# Designing a minibinder against a YraN family protein

The surface this binder covers has two parts: a loop that presents an arginine beside a phenylalanine, and a largely helical stretch where lysines lie among small polar and nonpolar side chains. It belongs to a YraN family protein from Oscillospiraceae, and the sequence shown may be a single domain of that protein.

Target sequence: MRKGKVPNNSSGVVGELVAAKELQAHGFEILCRNYHTRFGEIDIIVKDSLYIIFVEVKTRETGSLSHPFEAITSAKQKKIILAAQDYLQNNPSNLQPRFDAIAVITEKGKVESVTHLENAFMA

Starting binder, 70 residues: ELRVSREFLRKLLQAMGTLNPAERREFKGDMNPDYREYGDAVIELLDQGETDVDSEAGLEALIRVIRARQ

Predicted structure:
Amino acid sequence: MRKGKVPNNSSGVVGELVAAKELQAHGFEILCRNYHTRFGEIDIIVKDSLYIIFVEVKTRETGSLSHPFEAITSAKQKKIILAAQDYLQNNPSNLQPRFDAIAVITEKGKVESVTHLENAFMA
Amino acid sequence: ELRVSREFLRKLLQAMGTLNPAERREFKGDMNPDYREYGDAVIELLDQGETDVDSEAGLEALIRVIRARQ
């Protein structure tokens, strides 16, 4: 993280760490974090016995005017799908792909909730 | 000469072709910064209208826009 840049990136990093711990606590194996491609980045890639799962993490502070768990936009979905294809091309898997979202809600720097939405969108 | 593969450009064109103009700008802004210029080229091409994003002619038109912007 670079000093003097937008602070929101720092809160996103904390949210991604929280989401990764939540996934591990529920038995998922972390395959990759912050997977970068020319199309963009996937926040977390995990697997279990059935699925390889591409996870988008959304972090919001309680008390902000727009905190509802918002749908992932069509543009973001396309980016994630292309980045996932890139990952699978480089890391072949027999598991079924799945696209999930995790919403991390914070209040004064404390995690208030972590919500895991399975199958947030389909390819 | 291109700094990216034709396959990359084809995927980019096809993905952005399914989006409306506001969504295309969002997609481009979320791209890896080093490659956003190709998203800008796709926007320029698609703003001209009537591009078949699944065709070789569409891909060649994109390549022409990219070269003109260099």

At the outset, the binder's F8, L12, N32 and Y35 gather around the target's R38 and F39. The binder's A15, L19, E26, F27 and D30 meet the other part, which runs from target T73 to L82.

All the structures and effects on binding described here are computed, and none is measured. Each step makes one mutation in the current lead, the best design so far, and is judged against it.

## L12K

Binder L12, in helix 1, rests against target F39. What happens if it becomes lysine?

The modelled interaction gets much weaker, and the variant has no reliable placement on the target. Leucine offers an aromatic ring a compact, oily surface. Lysine probably spoils that fit with a charged tip that prefers water, close to the target's positive R38.

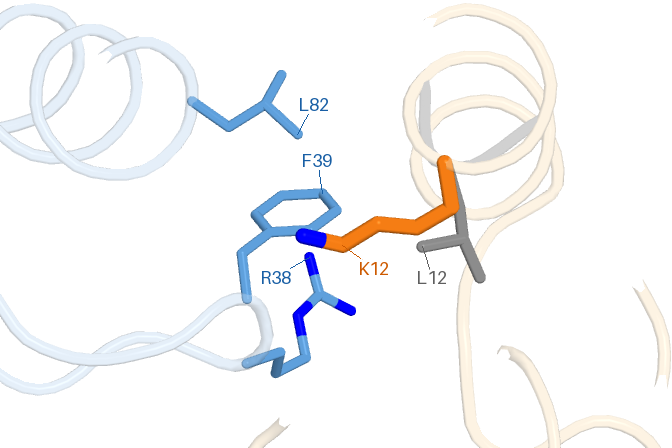
L12K laid onto the earlier design's pose near target R38, F39 and L82, with the old side chain gray, the new one orange and target residues blue. Each close-up shows one of several predicted models, with close polar atoms joined by dashes; the text counts only contacts that most of the models share.

## L19M

From the loop after helix 1, binder L19 lies against target S74 and A75. Can methionine, another hydrophobic residue, do the same job?

Computed binding falls sharply, and the prediction no longer settles on a convincing complex. Serine and alanine are small, so a partner must come close to the target's backbone. Leucine's particular shape may suit that approach better than a longer, more flexible chain.

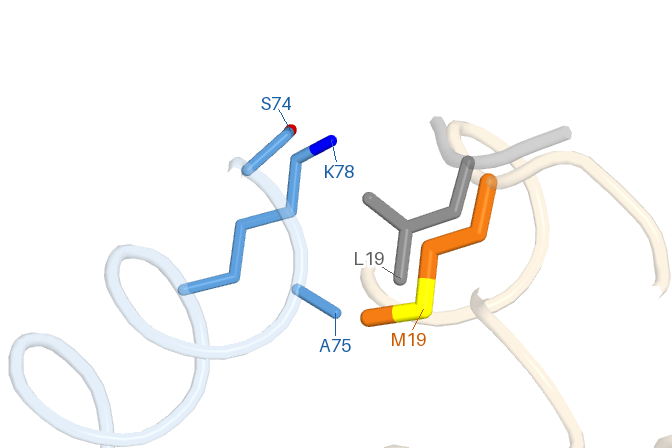
L19M beside target S74, A75 and K78.

## K11D

Binder K11, in helix 1, only grazes target F39, L82 and Q89. How does the design respond when its charge is reversed?

This mutation is predicted to boost binding, and K11D enters the current lead. The aspartate brushes F39 and L82 and makes no new salt bridge. A plausible explanation is longer-range electrostatics: this face of the target is rich in positive side chains, which would favor an acid over a lysine.

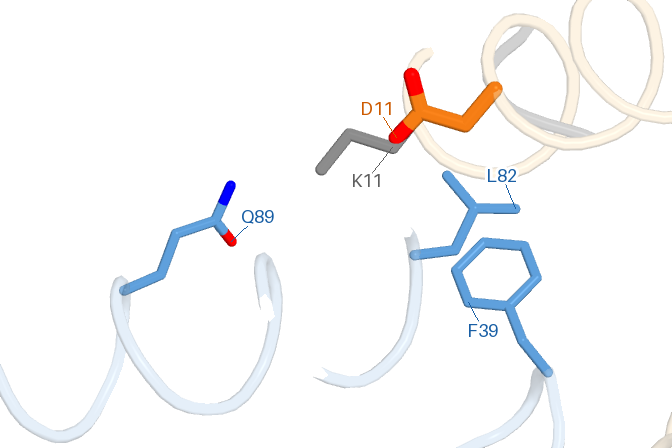
K11D with target F39, L82 and Q89.

## E50P

Binder E50 sits in a loop and makes no lasting contact with the target. Does a proline here make any difference?

The modelled interaction gets stronger, so the current lead now carries K11D+E50P. P50 also stays clear of the target, and contacts cannot explain the gain. Proline restricts backbone motion and may help this loop hold a useful shape.

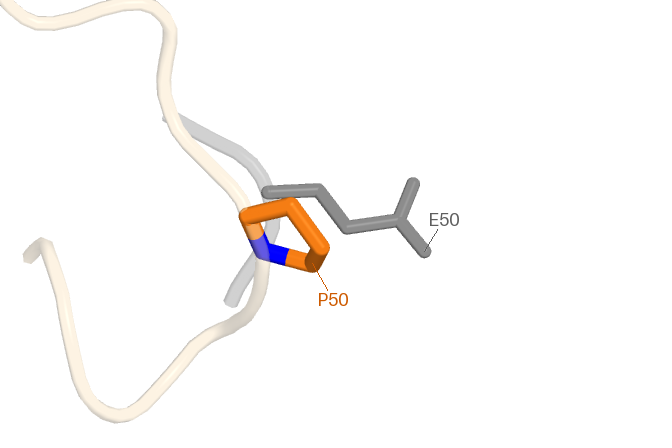
E50P, with no target residue close enough to be drawn.

## R25I

In helix 2, binder R25 has no persistent partner on the target. What follows from exchanging it for isoleucine?

The variant is expected to be a much weaker binder. I25 does not engage the target either, so the cause may lie within the binder. Isoleucine branches next to the backbone and favors helices less than arginine does, which could disturb the neighboring interface residues E26 and F27.

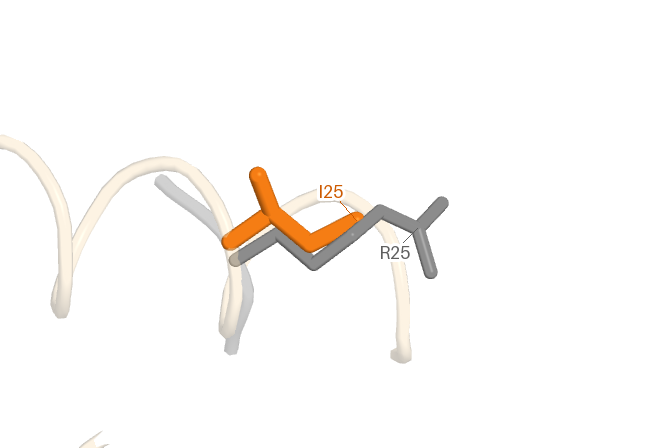
R25I, with no target residue within drawing range.

## T18S

Binder T18, in helix 1, leans against target K78. Serine keeps its hydroxyl and drops its methyl group, so what should we expect?

The mutation is predicted to be tolerated, with essentially no change in binding, and the current lead keeps threonine. S18 forms a hydrogen bond to K78. That bond may simply offset the lost packing, since a lysine can accept either a nonpolar neighbor along its stem or a polar one at its tip.

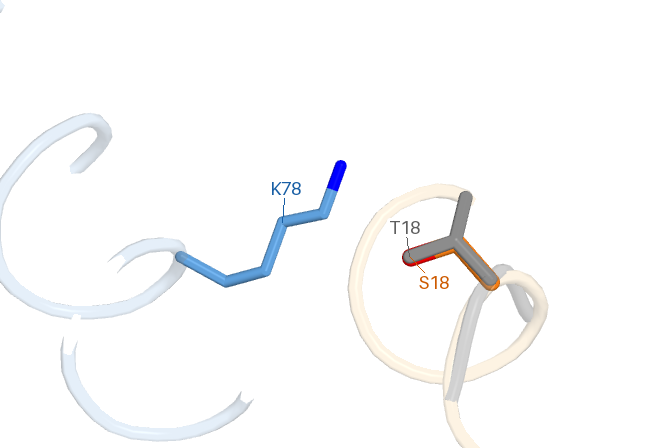
T18S next to target K78.

## E7I

Binder E7 belongs to helix 1 and keeps no regular contact with the target. How does isoleucine fare in its place?

Computed binding goes down steeply. I7 finds no partner, and contacts vanish elsewhere: binder T18 leaves target K78, and binder D30 loses its salt bridge to target K76. Those distant losses suggest a shift in how the binder sits, perhaps because helix 1 is perturbed or because a negative charge is removed near a positive surface.

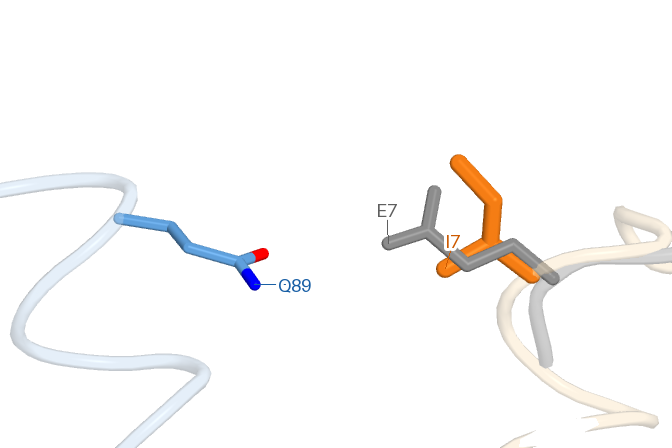
E7I in the vicinity of target Q89.

## E26N

Binder E26, in helix 2, hydrogen-bonds to target T73 and nestles against T73 and A75. Will asparagine serve here?

The change is predicted to be severely damaging, leaving no dependable binding arrangement. Asparagine can make hydrogen bonds, but it is shorter than glutamate and uncharged. It probably falls short of T73, and it also gives up any attraction to the nearby target lysines.

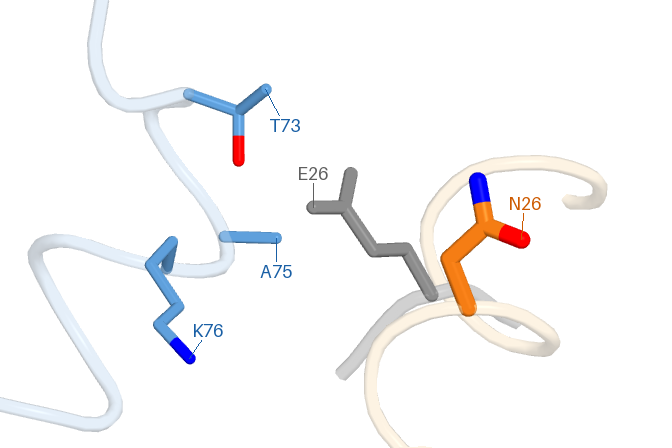
E26N with target T73, A75 and K76.

## T51V

Binder T51 follows the new proline in its loop, away from the interface. What comes of replacing its hydroxyl with a methyl group to make valine?

This is predicted to be advantageous, and the current lead becomes K11D+E50P+T51V. V51 remains out of contact with the target, so any explanation is indirect. Valine has nearly the shape of threonine and may tuck more comfortably against the binder's own nonpolar residues.

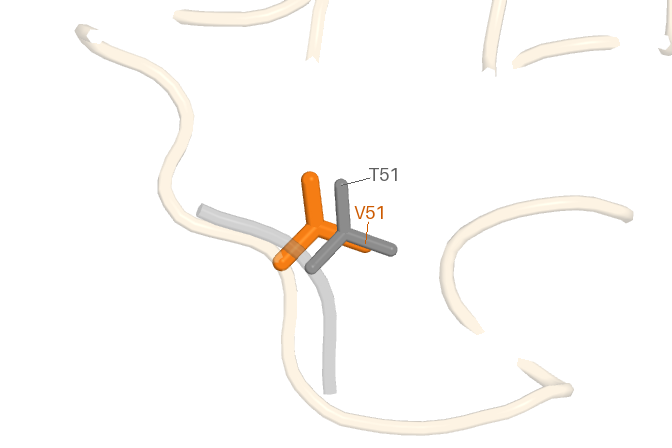
T51V, with no target residue near enough to show.

## S5P

Binder S5, in the loop leading into helix 1, has no stable contact with the target. What does proline do in this loop?

Computed binding goes down, even though P5 now touches target R38. A serine just ahead of a helix often caps it by hydrogen-bonding to exposed backbone amides. Proline cannot do that, and the loss may outweigh the added contact.

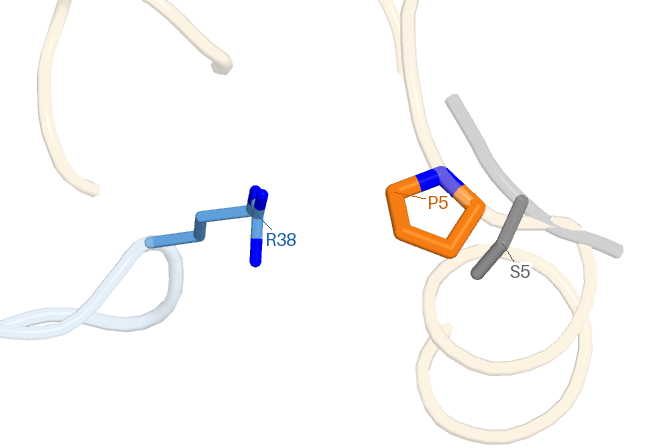
S5P beside target R38.

## G29N

Binder G29 lies in helix 2 and does not consistently touch the target. What if it gains an asparagine side chain?

The modelled interaction gets weaker. N29 makes no lasting target contact either, which leaves the reason uncertain. Glycine may allow a tight fit or a backbone shape that helps position the binder's D30 and N32.

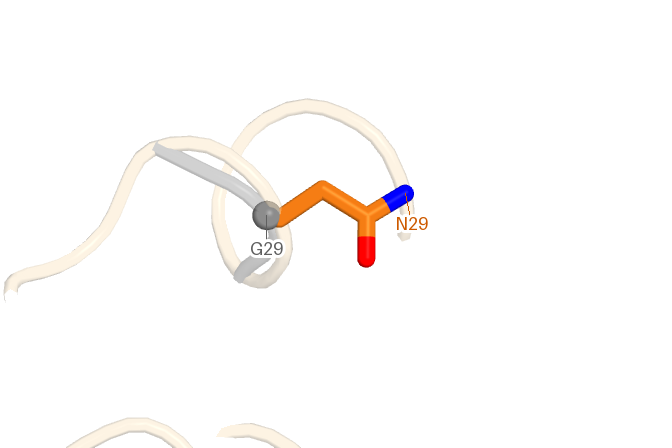
G29N, with no target residue close enough to appear.

## R3K

Binder R3, in the loop at the start of the chain, stands apart from the target. Is lysine, with the same charge, an equivalent choice?

The lysine variant is expected to be a weaker binder. K3 likewise stays off the target, so the interface offers no explanation. Arginine's broader, flat head may make hydrogen bonds within the binder that lysine cannot reproduce.

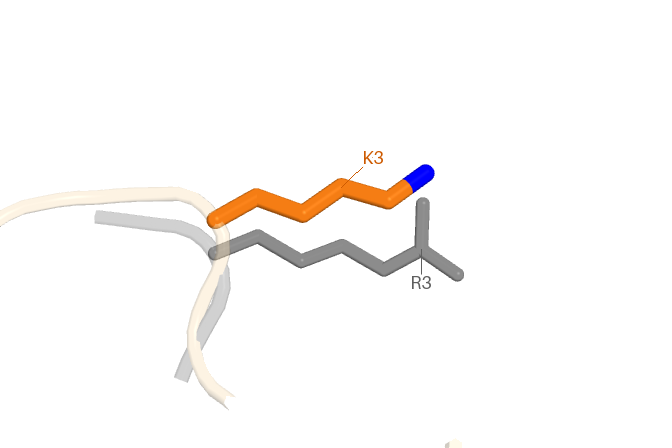
R3K, with no target residue in range to be drawn.

## L19I

We return to binder L19 and its contact with target S74 and A75. How does its isomer, isoleucine, compare?

The swap is predicted to diminish binding greatly. Yet I19 keeps S74 and A75 and adds target K78. The binder's A15 also reaches K78, its T18 hydrogen-bonds to that lysine, and its E23 hydrogen-bonds to the backbone of target A75.

These additions do not account for the loss, and they show that more contacts need not mean a better fit. As with methionine, shape is the likely issue: moving the branch toward the backbone may force the loop to sit differently.

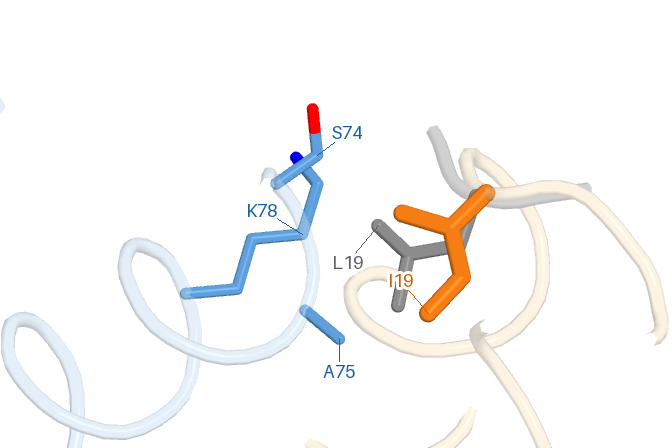
L19I against target S74, A75 and K78.

## F27Y

Binder F27, in helix 2, lies among target A75, K78, K79 and L82. What is the effect of the hydroxyl that tyrosine adds?

The modelled interaction becomes far weaker, and no trustworthy docked arrangement emerges. Alanine, leucine and the hydrocarbon stems of the lysines make a nonpolar cradle for the ring. A hydroxyl would probably crowd that space or be buried without a hydrogen-bond partner.

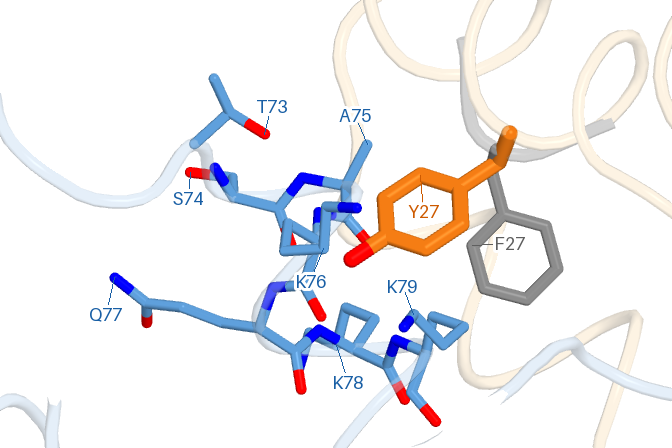
F27Y laid onto the earlier design's pose, with target residues T73 through K79.

## L19A

Binder L19 covers target S74 and A75 with a branched side chain. What happens when it is trimmed to alanine?

Computed binding drops a long way, and the binder's position on the target becomes uncertain. Alanine presumably cannot fill the space leucine occupies. With methionine and isoleucine also faring poorly, this site seems to need both leucine's size and its shape.

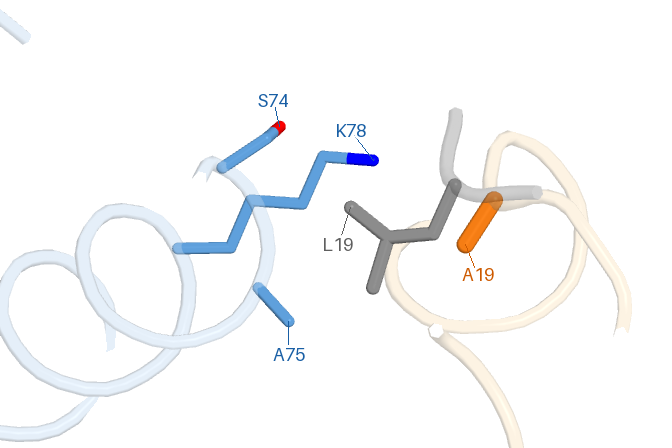
L19A near target S74, A75 and K78.

## F8M

Binder F8, in helix 1, presses against target R38 and F39. Can methionine stand in for the ring?

The mutation is predicted to be highly damaging, and the complex cannot be modelled with confidence. A flat aromatic ring suits both arginine's planar, positive head and another phenylalanine. Methionine keeps the hydrophobicity but probably loses that broad, rigid surface.

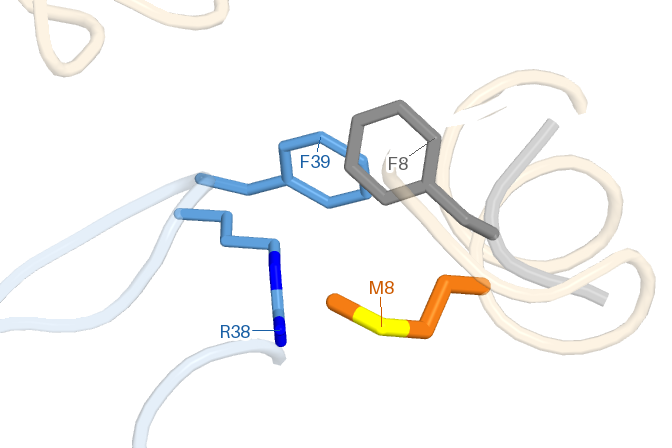
F8M with target R38 and F39.

## The resulting design

The best design overall carries K11D+E50P+T51V. It is expected to be a much stronger binder than the starting sequence, and its interface is predicted with confidence.

Final binder: ELRVSREFLRDLLQAMGTLNPAERREFKGDMNPDYREYGDAVIELLDQGPVDVDSEAGLEALIRVIRARQ

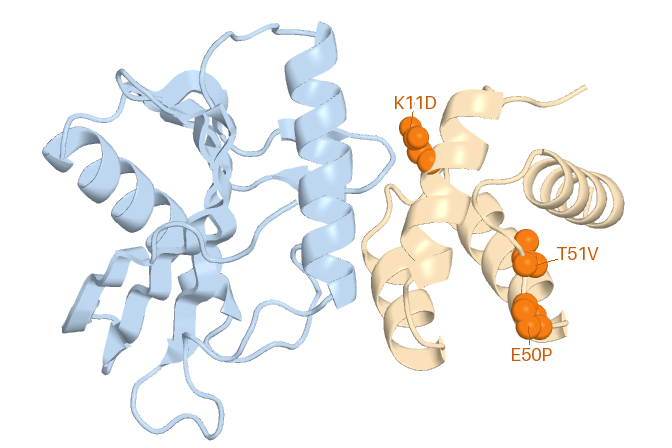
The whole final complex, with the target pale blue, the binder pale orange and the side chains that differ from the start as orange spheres.

## What this target wants from a binder

Around target R38 and F39, the predictions favor an aromatic ring at binder position 8 and a nonpolar side chain such as leucine at 12. The binder's M31, N32 and Y35 complete this patch, with N32 making a backbone-to-backbone hydrogen bond to R38, although these positions go untested.

From target T73 to L82, they favor leucine at binder position 19, phenylalanine at 27 and a long hydrogen-bond acceptor, glutamate, at 26. Binder D30 forms a salt bridge with target K76, and A15 meets L82. At the edge, aspartate is preferred to lysine at 11, where it also touches L82, while threonine and serine serve about equally at 18.

Away from the interface, the predictions favor proline at binder position 50 and valine at 51, along with keeping R3, S5, E7, R25 and G29 over the replacements tried. They argue against putting charge or a hydroxyl into the nonpolar contacts, against swapping those residues for merely similar hydrophobic ones, and against assuming that a residue is free to change because it does not touch the target.